# Side-chain recognition at the surface of ribonuclease inhibitor

The target is ribonuclease inhibitor from Otophysi, possibly a single domain of the protein.

Target sequence: MILSSKKHPRSTVRLYDCGATDEDCASLTLALRSNPSHLRQLDLSLNKIGNSGVTLLSAVLEDPHCKLEKLRLSDCGVTDEGCAALVSALRSNPSHLKELNLSRNKLGQSGIKLLSDLKNDPHYKLKTLR

Starting minibinder: ELRITGDVDEDEDGRLTIVYKGVSEELRSVIITANGRPRRYRVIEIQRISAKSDLYLIDLEPEQ

Predicted complex (target, then binder):
């Protein structure tokens, strides 16, 4: 189990900018889907995963076993389409999320409105939205 | 050794998992510089993420 270790669970995962290709990011997303229940913090910032990468990540977030608290996707090539997929996933799974960072992405008015609506939703305990 | 510049989020025990491409499975230490301040980490475990990817999961704890 990639997210599980005999020595300790992996709760904080960060992919640094290391030349990861789209195929590398797809492999990471599939690995995250295999056992998401221990993951609490995920940071993929500065990796151009785009809307397709966010769509793959949305499947992880939709899993009712996913209890992610912090998600950082700064400068990841996300546009309004990817933002819509992300918000839809967060709404379908009762949110544990406390921090969402989408700064430095090219979001238009519809993406900004979706995030504002999510922050104002009393079912979410979102403390930080960027 | 591997040298990275970037922010760090350690868990309560000071541990973290990073994902990086193209490293040796014999890797023993990682230096992460955040805000100009380097910190050395000991590699606890390293795993290739899949046969189709050159990404590795690297479990770290701080060295003193």
């Amino acid at each position: 189990m990639i997210l599980s270790s005999k020595k300790h669970p992996r709760s904080t995962v960060r992919l640094y900018d290391c030349g990861a290709t789209d195929e590398d990011c797809a492999s990471l997303t599939l690995a995250l889907r295999s056992n998401p229940s221990h993951l609490r913090q995920l940071d993929l910032s500065l990796n151009k995963i785009g809307n397709s990468g966010v769509t793959l990540l949305s499947a992880v977030l939709e899993d009712p076993h996913c209890k992610l608290e912090k998600l950082r996707l700064s400068d990841c090539g996300v546009t309004d389409e990817g933002c819509a997929a992300l918000v839809s996933a967060l709404r379908s799974n009762p949110s544990h999320l406390k921090e969402l960072n989408l700064s430095r992405n090219k979001l238009g008015q519809s993406g900004i409105k979706l995030l504002s609506d999510l922050k104002n939703d009393p079912h979410y305990k979102l403390k930080t939205l960027r | 050794e591997l040298r990275i510049t970037g922010d760090v989020d350690e868990d309560e025990d000071g541990r973290l998992t990073i994902v990086y491409k193209g490293v040796s499975e014999e890797l023993r230490s990682v230096i992460i510089t955040a805000n100009g301040r380097p910190r050395r980490y000991r590699v606890i475990e390293i795993q290739r993420i899949s046969a189709k990817s050159d990404l590795y999961l690297i479990d770290l704890e701080p060295e003193q």

All structures and binding effects described here are computed estimates that only experiments could confirm.

## The binder's first strand and the loop before it

Round 1 introduces L16A+Y20F, which is predicted to make the starting design a better binder. Both substitutions lie in the binder's first strand. F20 rests against the target's Y16 and C18 as the tyrosine did, and A16, like the leucine, only grazes target T12. Binder D9 gains a backbone hydrogen bond to target T12 and a salt bridge to R14, so the benefit may be indirect and cannot be assigned to either substitution. This variant becomes the current lead.

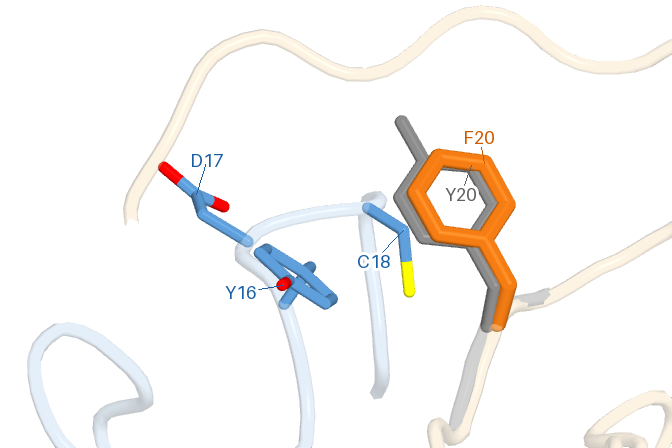
Y20F beside target Y16, D17 and C18, with the old side chain in gray, the new one in orange and target residues in blue. Dashes in these pictures mark polar contacts in a single prediction; a bond that most other predictions lack is treated as absent in the text.

Under D9L+S53T, in round 2, predicted affinity moves upward. The binder's loop residue D9 formed salt bridges with target R14 and R72, but also sat near the like charge of D43. Leucine keeps the backbone hydrogen bond to target T12 and lies against T12, Q41, L42 and D43, plausibly a better fit for a patch of mixed charge. In another binder loop, T53 preserves the serine's hydrogen bond to target D24 and adds contact with S27. Both substitutions are carried forward.

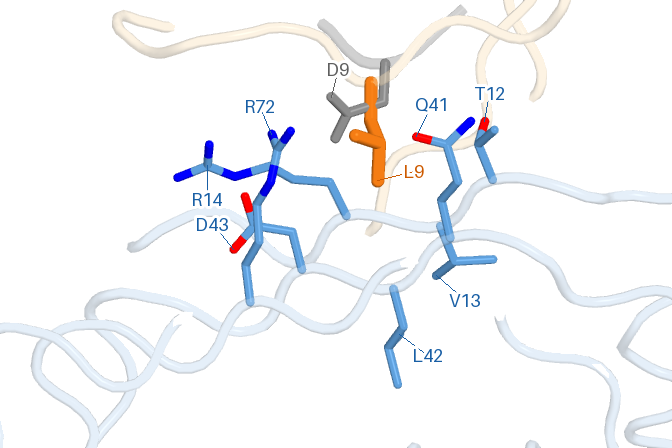
D9L among target T12, R14, Q41, L42, D43 and R72.

Following D7N+L9N, in round 3, computed affinity decreases relative to the current lead. Binder N7 keeps the backbone hydrogen bond to target Y16 and adds one to R14. N9 forms a hydrogen bond with target R72 but gives up the leucine's nonpolar contacts. The new polar bonds apparently do not repay that loss, although the two substitutions are not separated.

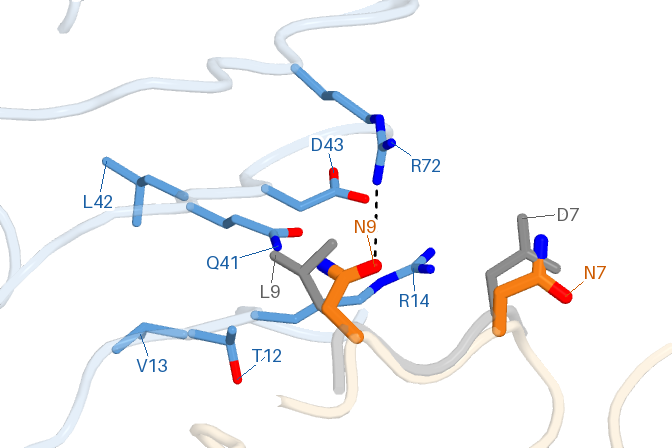
L9N and D7N, with target T12, R14, Q41, L42, D43 and R72.

As a result of F20L, in round 4, predicted affinity is lost. The binder's phenylalanine spanned target Y16 and C18, whereas leucine reaches only Y16. A new hydrogen bond from binder R15 to target H8 does not compensate. Hydrophobicity alone seems insufficient here, and the broad, flat ring probably matters.

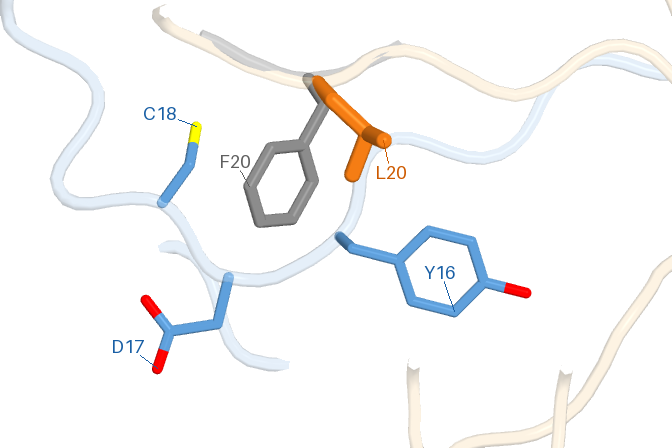
F20L next to target Y16, D17 and C18.

## The target's helix and its H8–R10 loop

Relative to the current lead, I18W+L55Y in round 5 is predicted to make a much poorer binder. In the lead, binder I18 touches target Y16, and L55, in the fourth strand, lies against D24 of the target's helix. The variant yields no reliable bound structure. Larger rings may crowd either site, but there are no new contacts to confirm this.

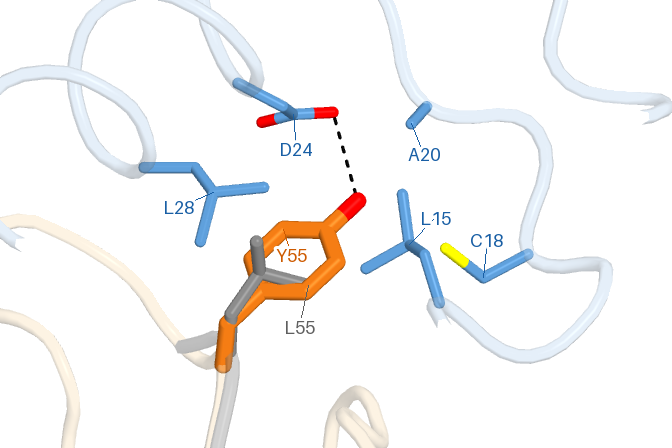
L55Y near target L15, C18, A20, D24 and L28.

Under I49V, in round 6, modelled affinity barely moves. This binder loop residue stays against target L28 despite losing a carbon, and now also meets target I2. The site appears to accept either branched side chain. The lead keeps isoleucine.

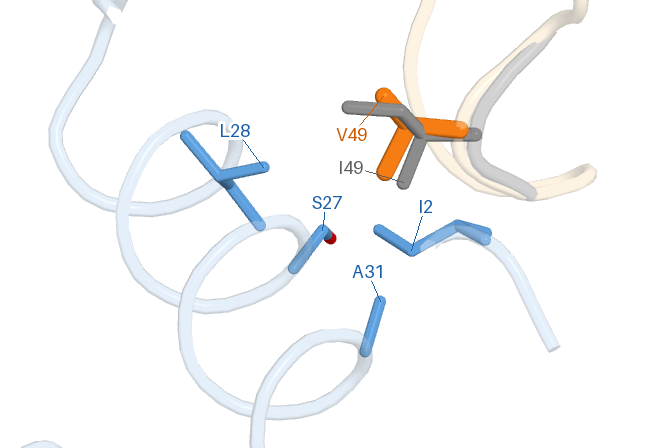
I49V with target I2, S27, L28 and A31.

Predicted affinity decreases following R15N+D59S in round 7. Binder D59 lay against target H8 and R10 and formed a salt bridge with the arginine, while serine offers only a hydrogen bond to R10. Binder N15 makes firmer contact with target H8 than R15 did. The missing charge pair is the likelier cause, though it is not tested alone.

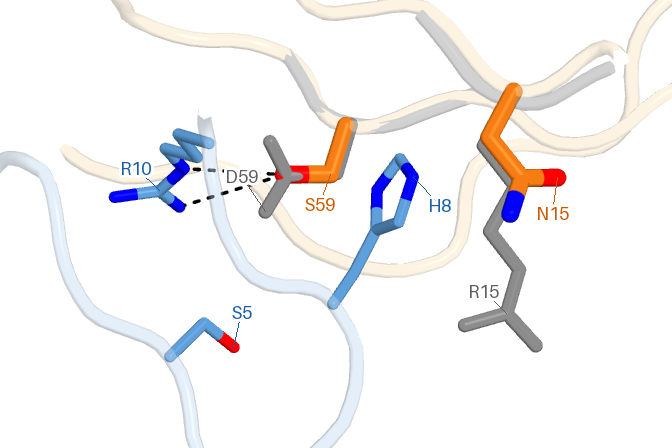
D59S and R15N near target S5, H8 and R10.

With T5L+I44N, in round 8, predicted affinity is neither appreciably gained nor lost. Binder position 5 only brushes target Y16 as either residue. In the third strand, N44 gives up the isoleucine's contact with target H8 and finds no lasting replacement, suggesting that this contact contributes little. Neither substitution is kept.

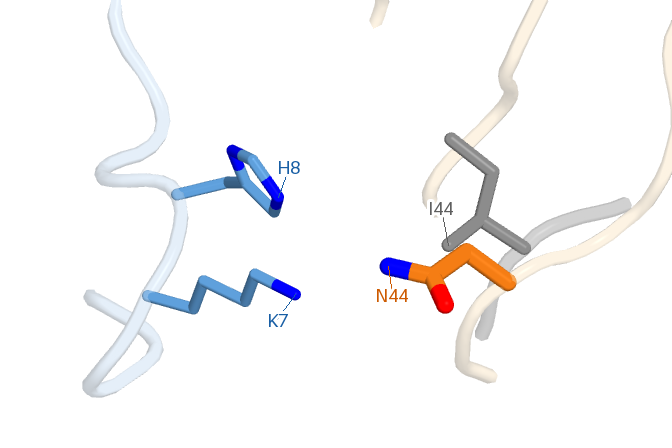
I44N beside target K7 and H8.

In round 9, F20I+L55R is expected to make a far poorer binder than the current lead, and no bound arrangement can be predicted with confidence. The pair removes the binder's ring from target Y16 and C18 and replaces the compact leucine beside target D24 with a long, charged chain. Arginine might in principle pair with that aspartate, but no such benefit is evident. Either substitution could be responsible.

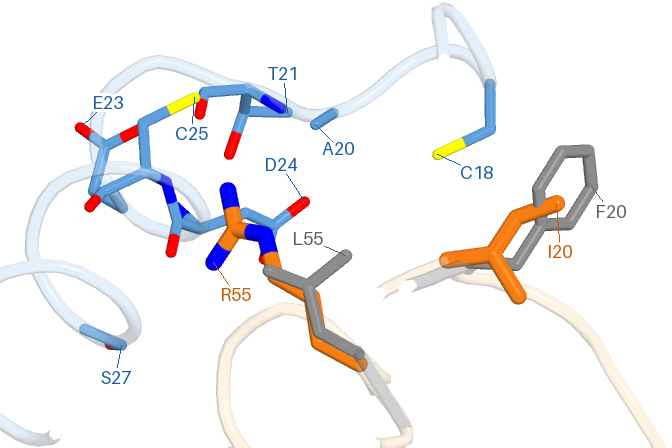
L55R and F20I, with the variant laid onto the earlier design's pose near target C18, A20, T21, E23, D24 and S27.

Under D7T+L9D, in round 10, computed affinity moves downward. Binder T7 retains the backbone hydrogen bond to target Y16. D9 recovers its salt bridge to target R72, but loses contact with Q41 and L42 and again brings a negative charge near D43. Together with rounds 2 and 3, this suggests a preference for leucine, although position 9 never changes alone.

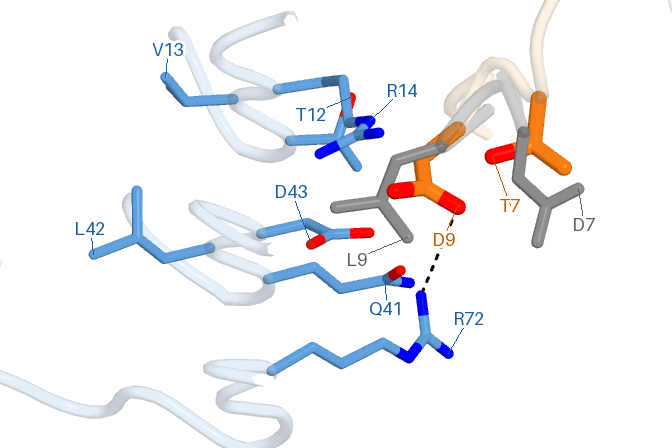
L9D and D7T, with target T12, R14, Q41, L42, D43 and R72.

Following L55F, in round 11, predicted affinity decreases sharply. The ring actually touches more of the target, adding L15, C18 and A20 to D24. However, binder K21 loses a hydrogen bond to the backbone of target G19, binder T53 leaves target S27, and binder L57 leaves target I2. The extra bulk seems to unseat neighboring residues, which would also fit the outcomes with tyrosine and arginine here.

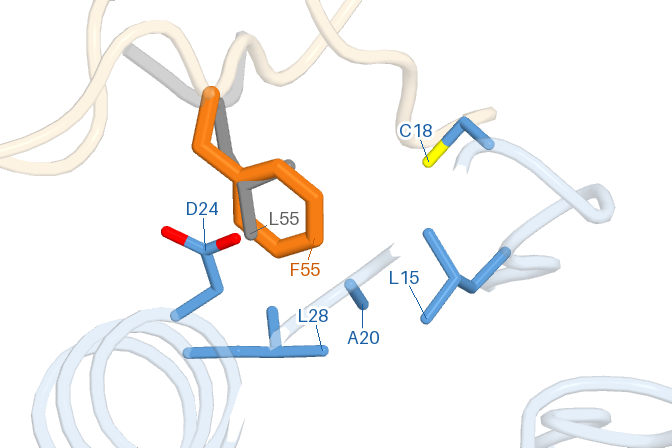
L55F among target L15, C18, A20, D24 and L28.

## The surface around target Y16

Relative to the current lead, I4V+I44M in round 12 gives a roughly equivalent binder in the prediction. Valine maintains the binder loop's contact with target Y16. M44, like the earlier asparagine, has no persistent target partner, again suggesting that the binder can spare this contact with H8. The lead is unchanged.

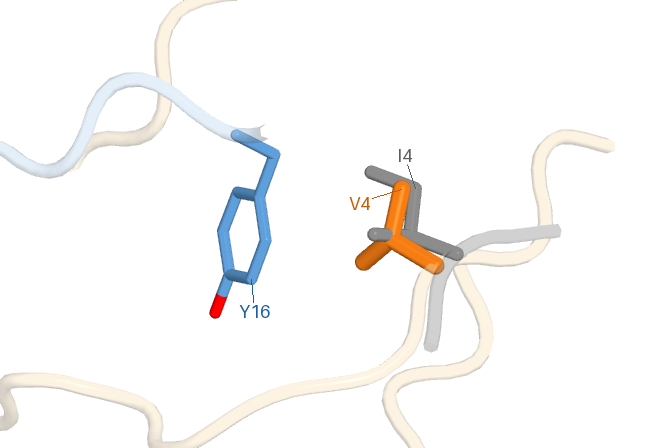
I4V beside target Y16.

Under I4P, in round 13, predicted affinity moves upward. Proline rests on target Y16 just as isoleucine and valine did, so the contacts do not explain the gain. Its ring may restrain the binder loop in a suitable shape, and proline often sits well against aromatic side chains. P4 joins the current lead.

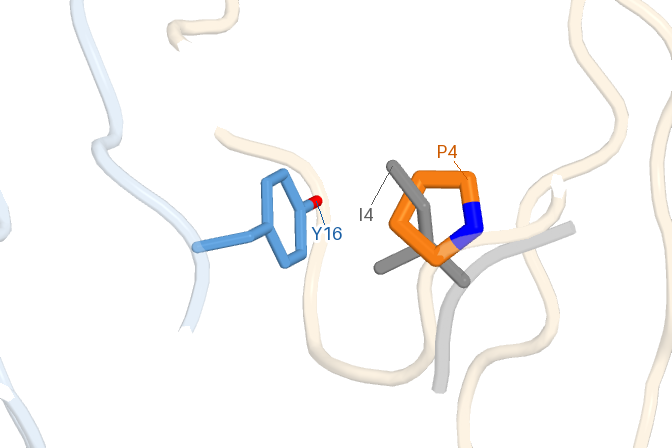
I4P beside target Y16.

Following I18E+D54H, in round 14, expected affinity falls steeply, and the model finds no dependable placement for the binder. Histidine removes the binder's negative charge at D54, close to target D24, which might seem helpful. Glutamate, however, puts a charge where nonpolar I18 met target Y16. That mismatch is a plausible cause, but the pair leaves it unproven.

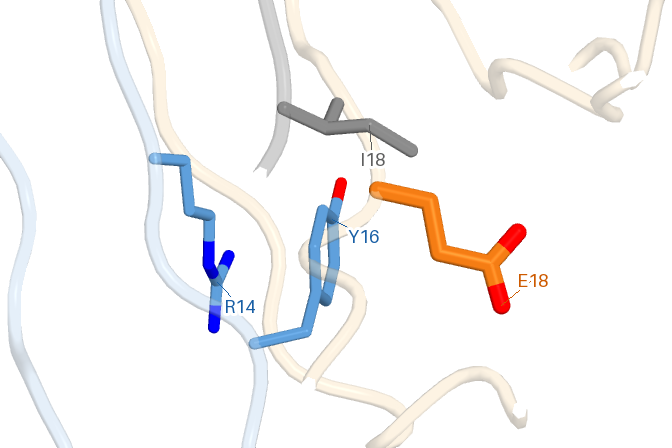
I18E, with the variant laid onto the earlier design's pose near target R14 and Y16.

## The helix face and the paired strand

As a result of K21E+K52A, in round 15, much of the predicted affinity is lost. Binder E21 still touches target C18, but cannot form the lysine's salt bridge with D24, and neighboring F20 loses its own contact with C18. Binder position 52 makes only glancing contact before and after. Charge reversal near the acidic target helix is therefore the more likely explanation.

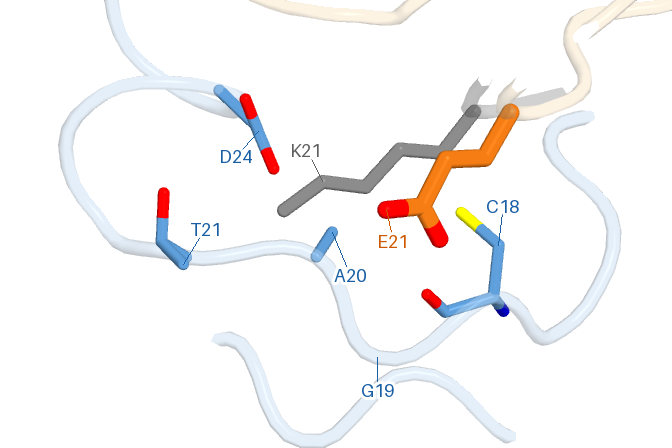
K21E near target C18, G19, A20, T21 and D24.

Relative to the current lead, I18K+F20S in round 16 is predicted to make a far weaker binder, with no trustworthy model of the complex. Both binder side chains previously covered target Y16, and F20 also reached C18. A charged residue and a small polar one probably leave this surface without nonpolar partners, though their separate effects are unknown.

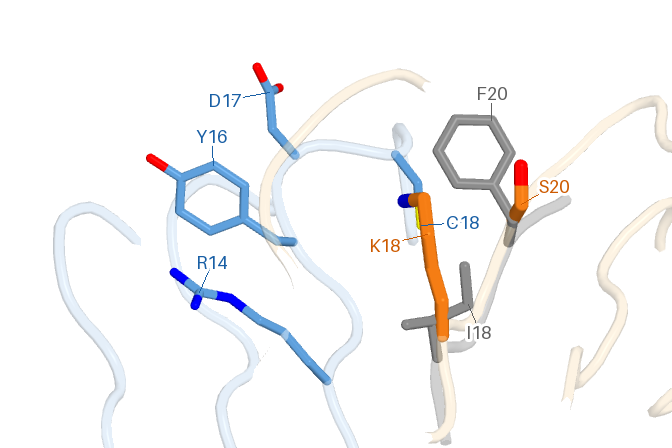
I18K and F20S, with target R14, Y16, D17 and C18.

Under A16M, in round 17, modelled affinity moves downward. The methionine only skims target T12 and Y16. Binder I32 gains contact with target Y16, but binder D7 loses a backbone hydrogen bond to target R14, and L9 loses contact with target D43. A large side chain here may displace the adjoining binder loop, consistent with the improvement when leucine gave way to alanine in round 1.

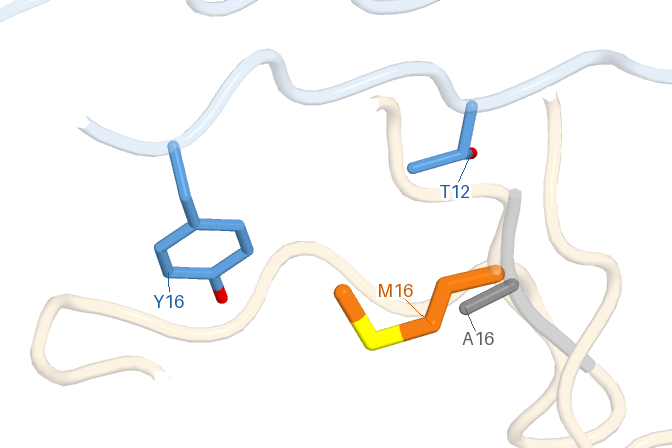
A16M near target T12 and Y16.

Following S50V, in round 18, predicted affinity decreases. Valine makes fuller contact with target S27 than the serine in this binder loop did, and binder K52 gains a salt bridge to target E23. Meanwhile, binder T53 loses contact with target S27, and binder L57 shifts from target R10 to L3. The rearrangement apparently costs more than the new contacts provide.

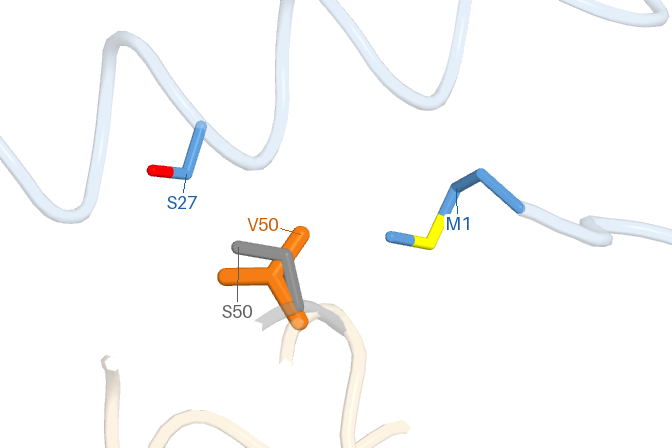
S50V near target M1 and S27.

## The assembled interface

The best design overall is the lead from round 13, which carries I4P+D9L+L16A+Y20F+S53T. It is predicted to bind far better than the starting design, with a confidently modelled interface.

Final sequence: ELRPTGDVLEDEDGRATIVFKGVSEELRSVIITANGRPRRYRVIEIQRISAKTDLYLIDLEPEQ

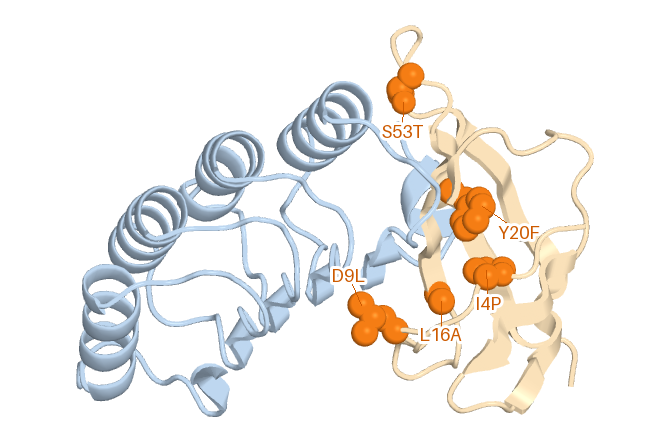
The whole final complex, with the target in pale blue, the binder in pale orange and side chains that differ from the start as orange spheres.

The modelled interface centers on strand pairing: binder T17 and V19 form backbone hydrogen bonds with target T12, R14 and Y16. Around this pairing, the predictions favor nonpolar cover for target Y16, supplied by proline at binder position 4, isoleucine at 18 and an aromatic ring at 20 that also reaches target C18. They favor leucine at binder position 9, against target Q41, L42 and D43, and a small residue at 16.

At the target's helix, the predictions favor a positive K21 and a hydrogen-bonding T53 facing target D24, with a compact L55 alongside and serine kept at binder position 50. Binder D59 appears useful as the acidic partner of target R10. Binder position 44 seems tolerant, and 49 accepts isoleucine or valine.

The changes to avoid, on these predictions, are greater bulk at binder positions 16 and 55 and loss of the ring at 20. Charged or very large residues at 18, polar ones at 9 and an acid at 21 also look unfavorable, though each is seen only in combination. Added contact is not enough by itself when it pulls neighboring residues away from their partners.